User: What chemical problem does this site on serine acetyltransferase from Bacteroidales pose?

Reply: It offers a greasy strand with backbone groups to pair, bordered by polar and charged loops. A binder must cover the hydrophobic side chains while satisfying those polar groups. All structures and outcomes here are computed, with no experimental support.

User: The target sequence is: MDRDCIYLILFFLRVATKARVGKNCLITPEVVIGTKHTFDNVPTIGDNVEIALRAKIIGKVFIGNNVVIAPNLVVVKDIPDNCVVSGIPAKIIKKDGIKVNSN

The starting minibinder is: DPYINLLVVFVIDRKGKTGVFPVRISEEDYEEAAREVVRLLRKRYKNIRVLGEEYARGFNTSLIENLDERLERGFPSPVEEAVEEIKRFLN

Computed backbone of the complex, before any changes:
């Protein structure tokens, strides 16, 4: 990084006005925190959540604390605390630091 | 409108100090608003480099806490006001 430069990073974010987002969350570019069907169906997102590039969190869903949401994911179901969610379709791949096996 | 559209400007000054500046925009013109922010800052500062979105990790999201209440109070700033806030941060 050039010591004589000012650096800018500019990106777009679209957020439902009634959504709730906790503290210390990591939001990356082109994330959508959105409604489903009605204005009141909005996400509630806990503390220390990482929402990776282009992920979409849609509708009346509750995202717990200490959650990692992988890039490009569309989240439409609740996610408990301490989870890593990945894949298409979205599924929990780690919980409380432990890999979750699913069929 | 059930949504707010934000241009987020992440700034790294010459000493490596970071700031995050949300800018209210219309949905239709995110790219034009981004160009206008850069254009206005380049009137004052010669050495501005724009980085790709991959460099945007780690910014604080408290900017969107209590969004309904803050929207009534004029959050986030329109382009011209946001640029002035960035200038104050850089000075």
């Amino acid at each position: 990084m050039d010591r004589d430069c000012i650096y800018l990073i500019l990106f777009f974010l679209r957020v439902a006005t009634k959504a709730r987002v906790g503290k210390n969350c990591l939001i990356t570019p082109e994330v959508v925190i959105g409604t489903k069907h009605t204005f009141d169906n909005v996400p509630t997102i806990g503390d220390n959540v990482e929402i990776a590039l282009r992920a979409k969190i849609i509708g009346k869903v509750f995202i717990g604390n200490n959650v990692v949401i992988a890039p490009n994911l569309v989240v439409v179901k609740d996610i408990p605390d301490n989870c890593v969610v990945s894949g298409i379709p979205a599924k929990i791949i780690k919980k409380d630091g432990i890999k979750v096996n699913s069929n | 409108d059930p949504y707010i559209n934000l241009l987020v400007v992440f700034v790294i000054d010459r000493k490596g100090k970071t700031g995050v500046f949300p800018v209210r925009i219309s949905e239709e013109d995110y790219e034009e608003a981004a160009r206008e922010v850069v254009r206005l800052l380049r009137k004052r500062y010669k050495n501005i480099r724009v980085l790709g979105e991959e460099y945007a990790r780690g910014f604080n999201t408290s900017l969107i806490e209590n969004l309904d209440e803050r929207l009534e109070r004029g959050f986030p700033s329109p382009v011209e006001e946001a640029v002035e806030e960035i200038k104050r941060f850089l000075n």

What does Y3G/E53R do to binding? Binder Tyr3 lies against target Arg14 through Ala16 and hydrogen-bonds to Thr35, while binder Glu53 touches target Pro29, near Glu30.

Reply: Nothing notable; predicted binding holds steady, so the start remains the working design. Both new residues only graze the target. Binder Pro2 loses its hydrogen bonds, but binder Phe59 and Thr61 gain backbone bonds to target Ile27 and Asn24, perhaps compensating.

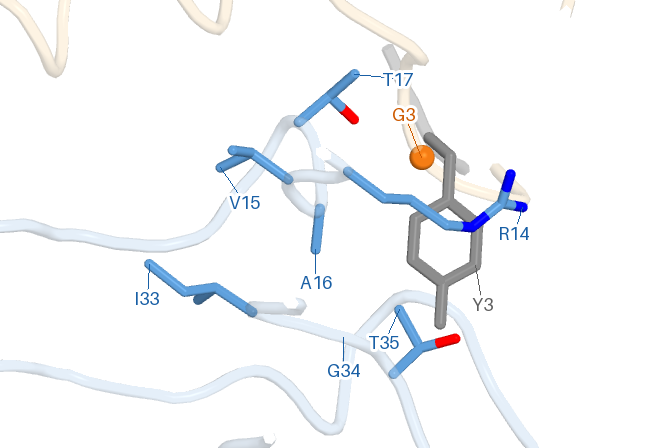
Y3G beside target Arg14 through Thr17 and Ile33 through Thr35, with the old side chain gray, the new orange and the target blue. Only one of the repeated predictions is pictured each time, with dashes for its possible hydrogen bonds; some don't hold up in repeat predictions, and the text doesn't count them.

User: Should I expect R14D/I25W/L67M to boost binding? In that order, the old residues contact target Asp4 and Ile6, Phe12, and Val15 and Thr17.

Reply: No, expect no change, and the set is dropped. The aspartate faces the like charge of target Asp4, the tryptophan still covers target Phe12, and the methionine finds no lasting partner. These contacts seem to have some slack.

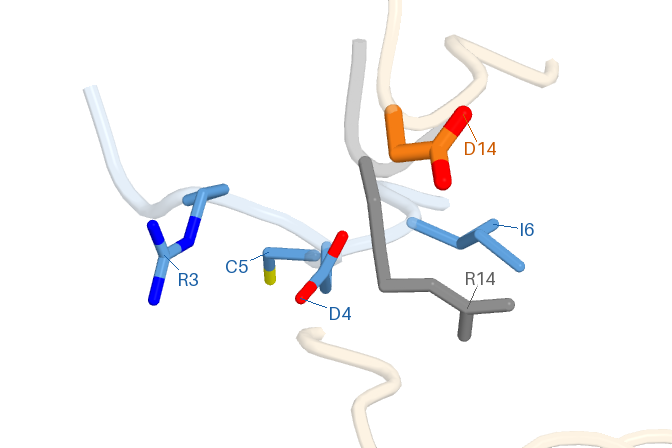
R14D beside target Arg3 through Ile6.

User: Assess whether N47I damages binding. Binder Asn47 hydrogen-bonds to the backbone of target Asp4 and Ile6 and touches Cys5.

Reply: It doesn't; modelled binding is stable, and the asparagine stays. Isoleucine rests on target Ile6 and Leu8, while binder Lys46 picks up a backbone bond to target Asp4, probably an even trade.

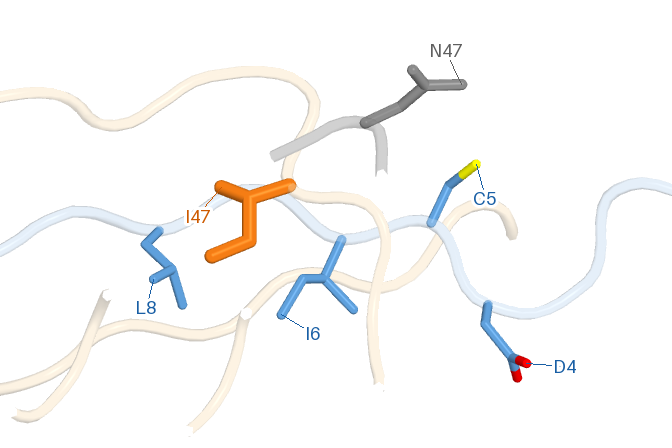
N47I with target Asp4, Cys5, Ile6 and Leu8.

User: What is your verdict on L41A/I64L/E65Q: help, hindrance or neither? Binder Leu41 sits on target Leu8; the other two only brush the target, around Val21.

Reply: Neither, by prediction, so none is kept. Alanine scarcely reaches target Leu8, which other binder residues may cover well enough, and the other replacements remain peripheral.

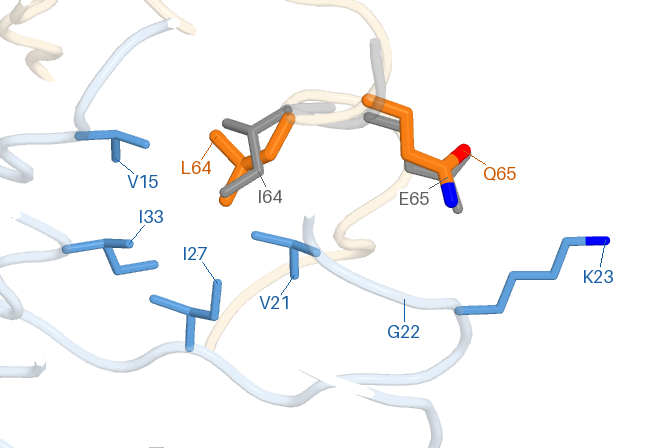
I64L/E65Q near target Val15, Val21 through Lys23, Ile27 and Ile33.

User: Is Y3F/V38A likely to be harmful? Binder Tyr3 has its bonds to target Thr35, and binder Val38 meets target Leu10.

Reply: No, likely neutral, and the start stands. Phenylalanine still lies on target Arg14, Ala16 and Gly34 but loses the bonds to Thr35, while alanine leaves target Leu10. As with glycine, the tyrosine hydroxyl looks dispensable.

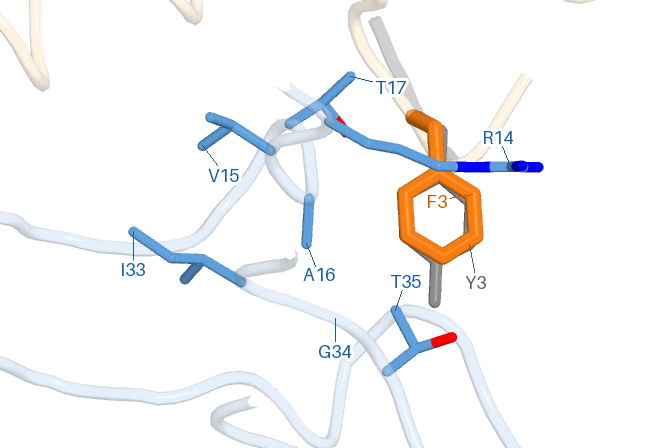
Y3F beside target Arg14 through Thr17 and Ile33 through Thr35.

User: What does I4V do? Binder Ile4, in the first strand, pairs with the backbone of target Val15 and leans on Val15 and Thr17.

Reply: It strengthens predicted binding and gives a new working design. Valine keeps the backbone bond but sheds the side-chain contacts, and the binder's loop from Phe59 to Thr61 engages target Asn24 and Ile27. A smaller strand-friendly residue may let the partners settle better, though those loop contacts also appear with Y3G/E53R without a gain.

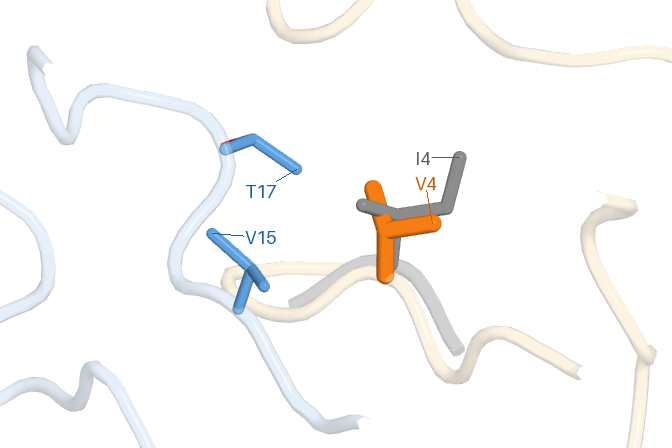
I4V with target Val15 and Thr17.

User: Should I expect a boost from L51V/A56G/E72D? Binder Leu51 pairs with target Leu8 and touches Tyr7 and Ile9, binder Ala56 meets target Phe11, and binder Glu72 skims target Thr17.

Reply: No, expect no change; the working design keeps only I4V. Valine preserves the leucine's contacts, glycine loses touch, and aspartate forms a salt bridge with target Arg20. Small gains and losses may cancel.

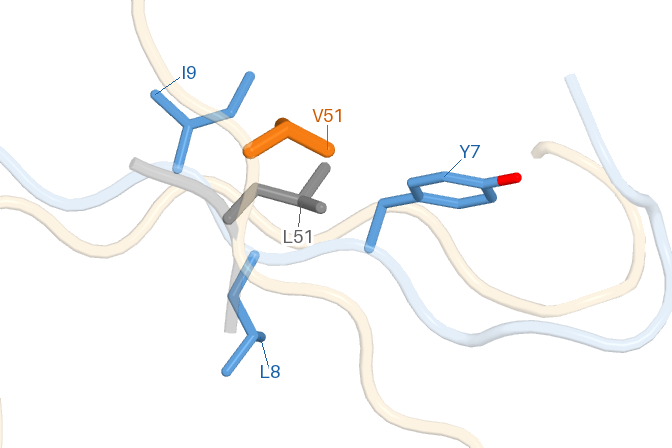
L51V with target Tyr7, Leu8 and Ile9.

User: Assess whether L6S/Y30F/E53G damages binding. Binder Leu6 pairs with and rests on target Leu13. Binder Tyr30 covers target Leu10 through Phe12, bonding to the Leu10 backbone, and binder Glu53 is near target Glu30.

Reply: It does; predicted binding suffers badly, and the set is rejected. Serine still contacts target Leu13, phenylalanine loses the hydrogen bond, and glycine disengages. A small polar residue on a greasy strand is a plausible culprit, but the three effects cannot be separated.

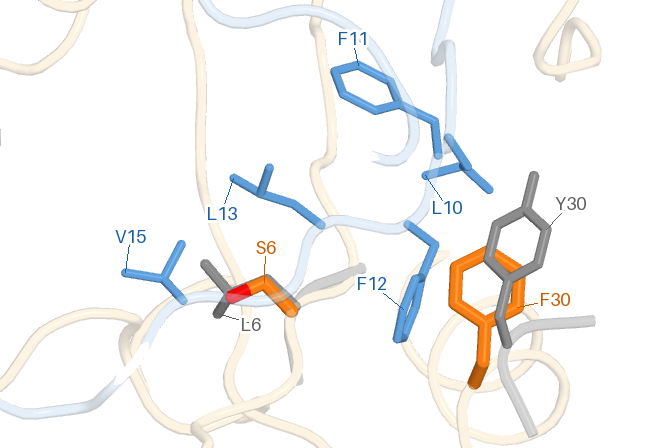
Y30F and L6S with target Leu10 through Leu13 and Val15.

User: Is Y30R/L51F a help, a hindrance or neither? Binder Tyr30 covers target Leu10 through Phe12, and binder Leu51 lies along target Tyr7 through Ile9.

Reply: A help in the model, and both join the working design. Arginine lies against target Phe12 and forms a salt bridge with Glu30, a setting that suits its long stem and charged tip. Phenylalanine keeps the leucine's contacts and adds a backbone bond to target Leu10, as does binder Glu53. Either mutation could be responsible.

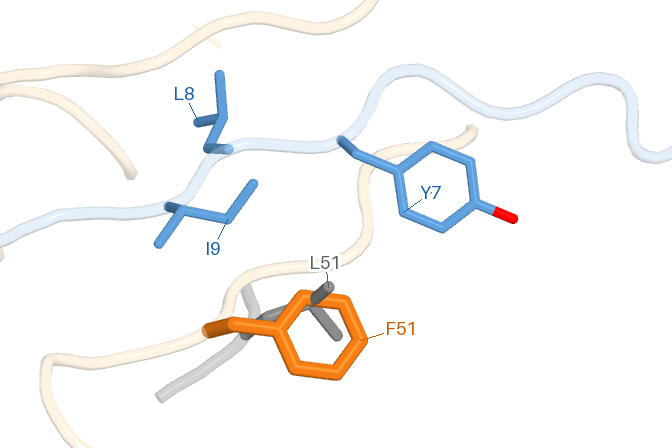
L51F with target Tyr7, Leu8 and Ile9.

User: Is V50T likely to be harmful? Binder Val50 sits against target Leu8.

Reply: No, likely neutral, and valine stays. Threonine has nearly the same shape and keeps the contact, which probably explains the tolerance, although binder Glu53 loses its bond to target Leu10.

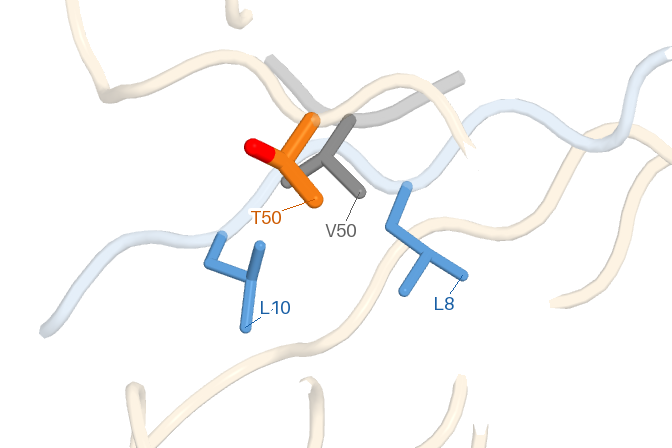
V50T with target Leu8 and Leu10.

User: What does V4D/R30L do? Binder Val4 pairs with target Val15, and binder Arg30 contacts target Phe12 and Glu30.

Reply: It weakens predicted binding and is discarded. The backbone bond and the contact with target Phe12 survive, but the salt bridge goes. That loss could matter, as could placing aspartate, a poor strand former, beside a hydrophobic partner.

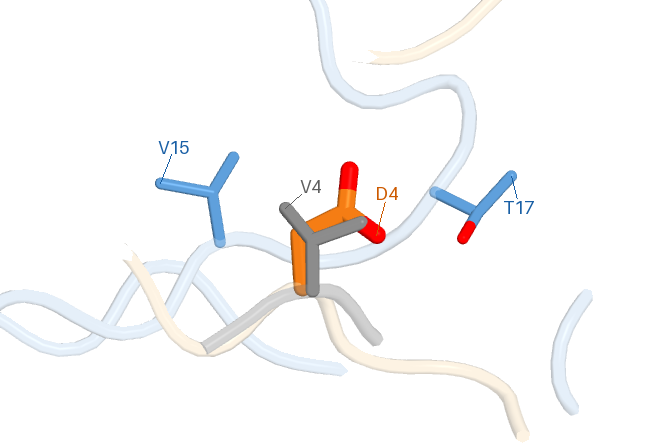
V4D with target Val15 and Thr17.

User: Should I expect I12T/R57S to boost binding? Binder Ile12 pairs with and touches target Tyr7; binder Arg57 hardly reaches target Leu26 and Thr28.

Reply: No, expect no change, so neither is adopted. Threonine, also beta-branched, holds both interactions with target Tyr7, and serine gives up contacts that were probably marginal.

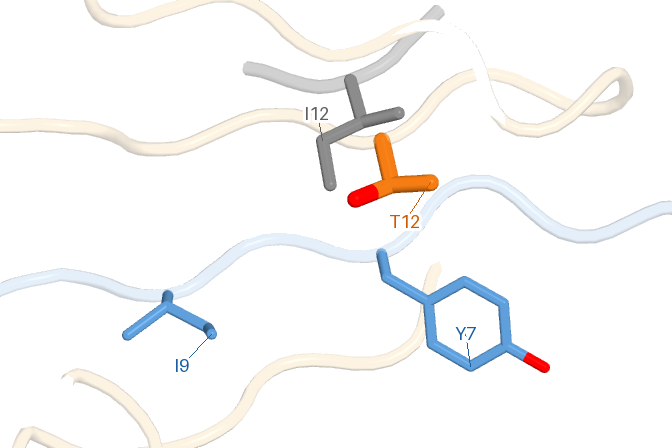
I12T with target Tyr7 and Ile9.

User: Assess whether I12Y, at that same contact with target Tyr7, damages binding.

Reply: It doesn't; computed binding is stable, and isoleucine remains. Tyrosine keeps the same pairing and packing. With three such different side chains accommodated, the backbone bond may be what counts here.

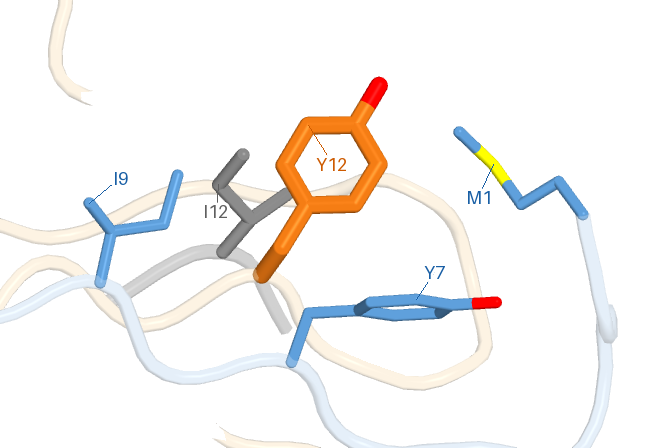
I12Y with target Met1, Tyr7 and Ile9.

User: What is your verdict on F10T/N47R/F51L? Binder Phe10 pairs with and touches target Ile9, binder Asn47 contacts target Asp4 through Ile6, and binder Phe51 runs along target Tyr7 through Leu10.

Reply: A predicted help, and all three enter the working design. Threonine maintains the contacts with target Ile9, and the restored leucine gives up the bond to target Leu10. Arginine keeps the pairing with target Ile6 and adds a salt bridge to Asp2. Positive charge plausibly suits this acidic patch, though no mutation can be credited alone.

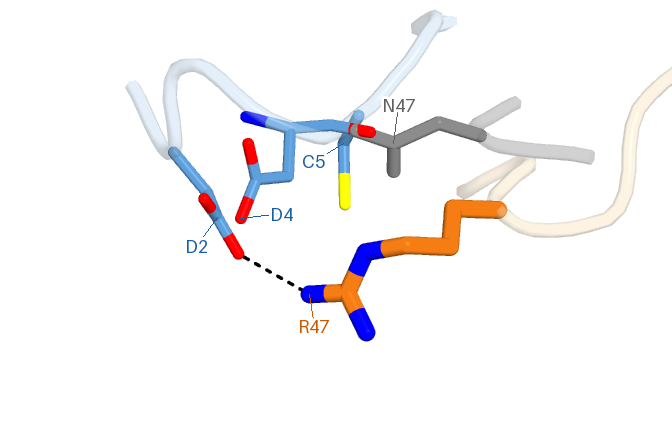
N47R with target Asp2, Asp4 and Cys5.

User: Is N60W likely to be harmful? Binder Asn60 touches and hydrogen-bonds to target Asn24.

Reply: Yes, likely very harmful, so it is rejected. Tryptophan lies on target Leu26 instead, and binder Thr61 and Ser62 lose bonds to the backbone of target Gly22 and Asn24. The bulky ring seems to disrupt a polar network that one greasy contact cannot replace.

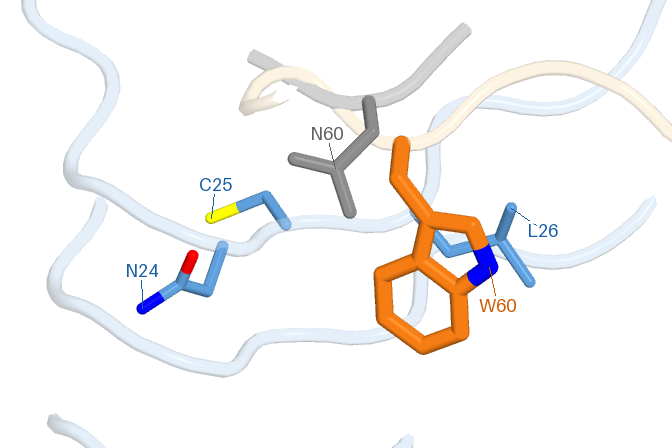
N60W with target Asn24, Cys25 and Leu26.

User: What does E27R/L51Q/L71N do? Binder Glu27 grazes target Arg14, binder Leu51 lies along target Tyr7 through Ile9, and binder Leu71 covers target Val15 and Thr17.

Reply: It sharply weakens predicted binding, and the working design stands. Arginine meets the like charge of target Arg14, glutamine keeps the leucine's contacts but brings an amide to a hydrophobic surface, and asparagine loses target Val15. Any of these could contribute.

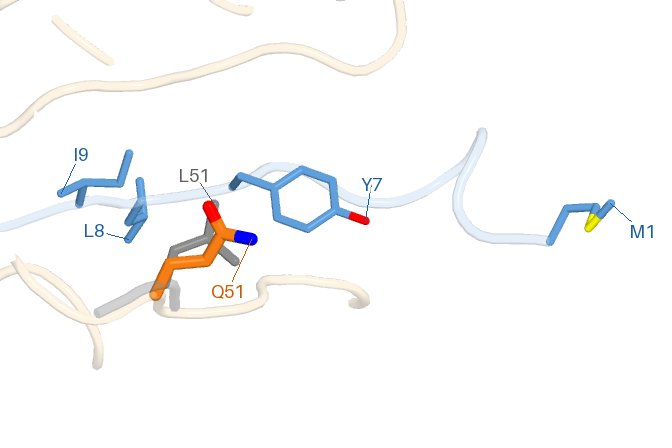
L51Q with target Met1, Tyr7, Leu8 and Ile9.

User: Should I expect L6D to boost binding? Binder Leu6 now contacts the target only through its backbone bond to Leu13.

Reply: No, expect a steep decline; leucine stays. That bond persists, but binder Asn5 loses its hydrogen bond to target Arg14, and binder Glu53 its salt bridge to target Arg54. A charge in this hydrophobic strand is probably costly, which fits the earlier suspicion about serine.

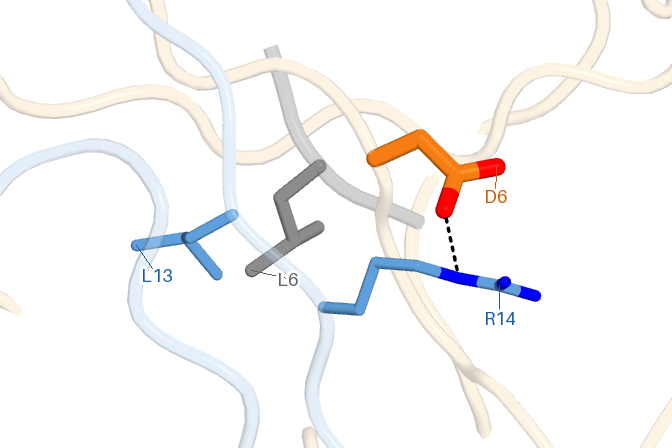
L6D with target Leu13 and Arg14.

User: Which candidate is best overall?

Reply: The one carrying I4V/F10T/Y30R/N47R, predicted to bind far better than the start, with a confidently modelled interface.

Its sequence is: DPYVNLLVVTVIDRKGKTGVFPVRISEEDREEAAREVVRLLRKRYKRIRVLGEEYARGFNTSLIENLDERLERGFPSPVEEAVEEIKRFLN

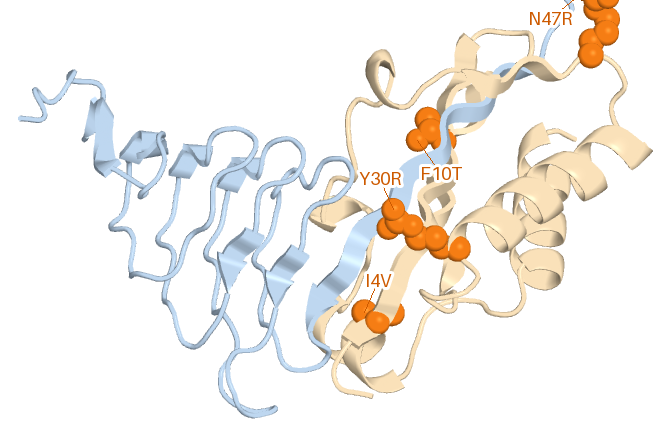
The final complex, with the target pale blue, the binder pale orange and side chains that differ from the start as orange spheres.

User: What does this target want from a binder?

Reply: The predictions favor backbone pairing on both sides of its hydrophobic strand: binder positions 4, 6, 8, 10 and 12 against target Val15, Leu13, Phe11, Ile9 and Tyr7, and binder positions 47, 49 and 51 against target Ile6 and Leu8.

On the binder, they favor valine at 4, leucine at 6, a hydrophobic residue at 51, and asparagine at 60 to support the loop's hydrogen bonds. Arginines at 30 and 47, facing target Glu30 and Asp2, appear helpful, though each arrives with other mutations. Positions 3, 12 and 50 are forgiving.

The clearest things to avoid are aspartate at binder position 6 and tryptophan at 60. With less certainty, the predictions also disfavor serine at 6, aspartate at 4, polar replacements at 51 and 71, and positive charge facing target Arg14.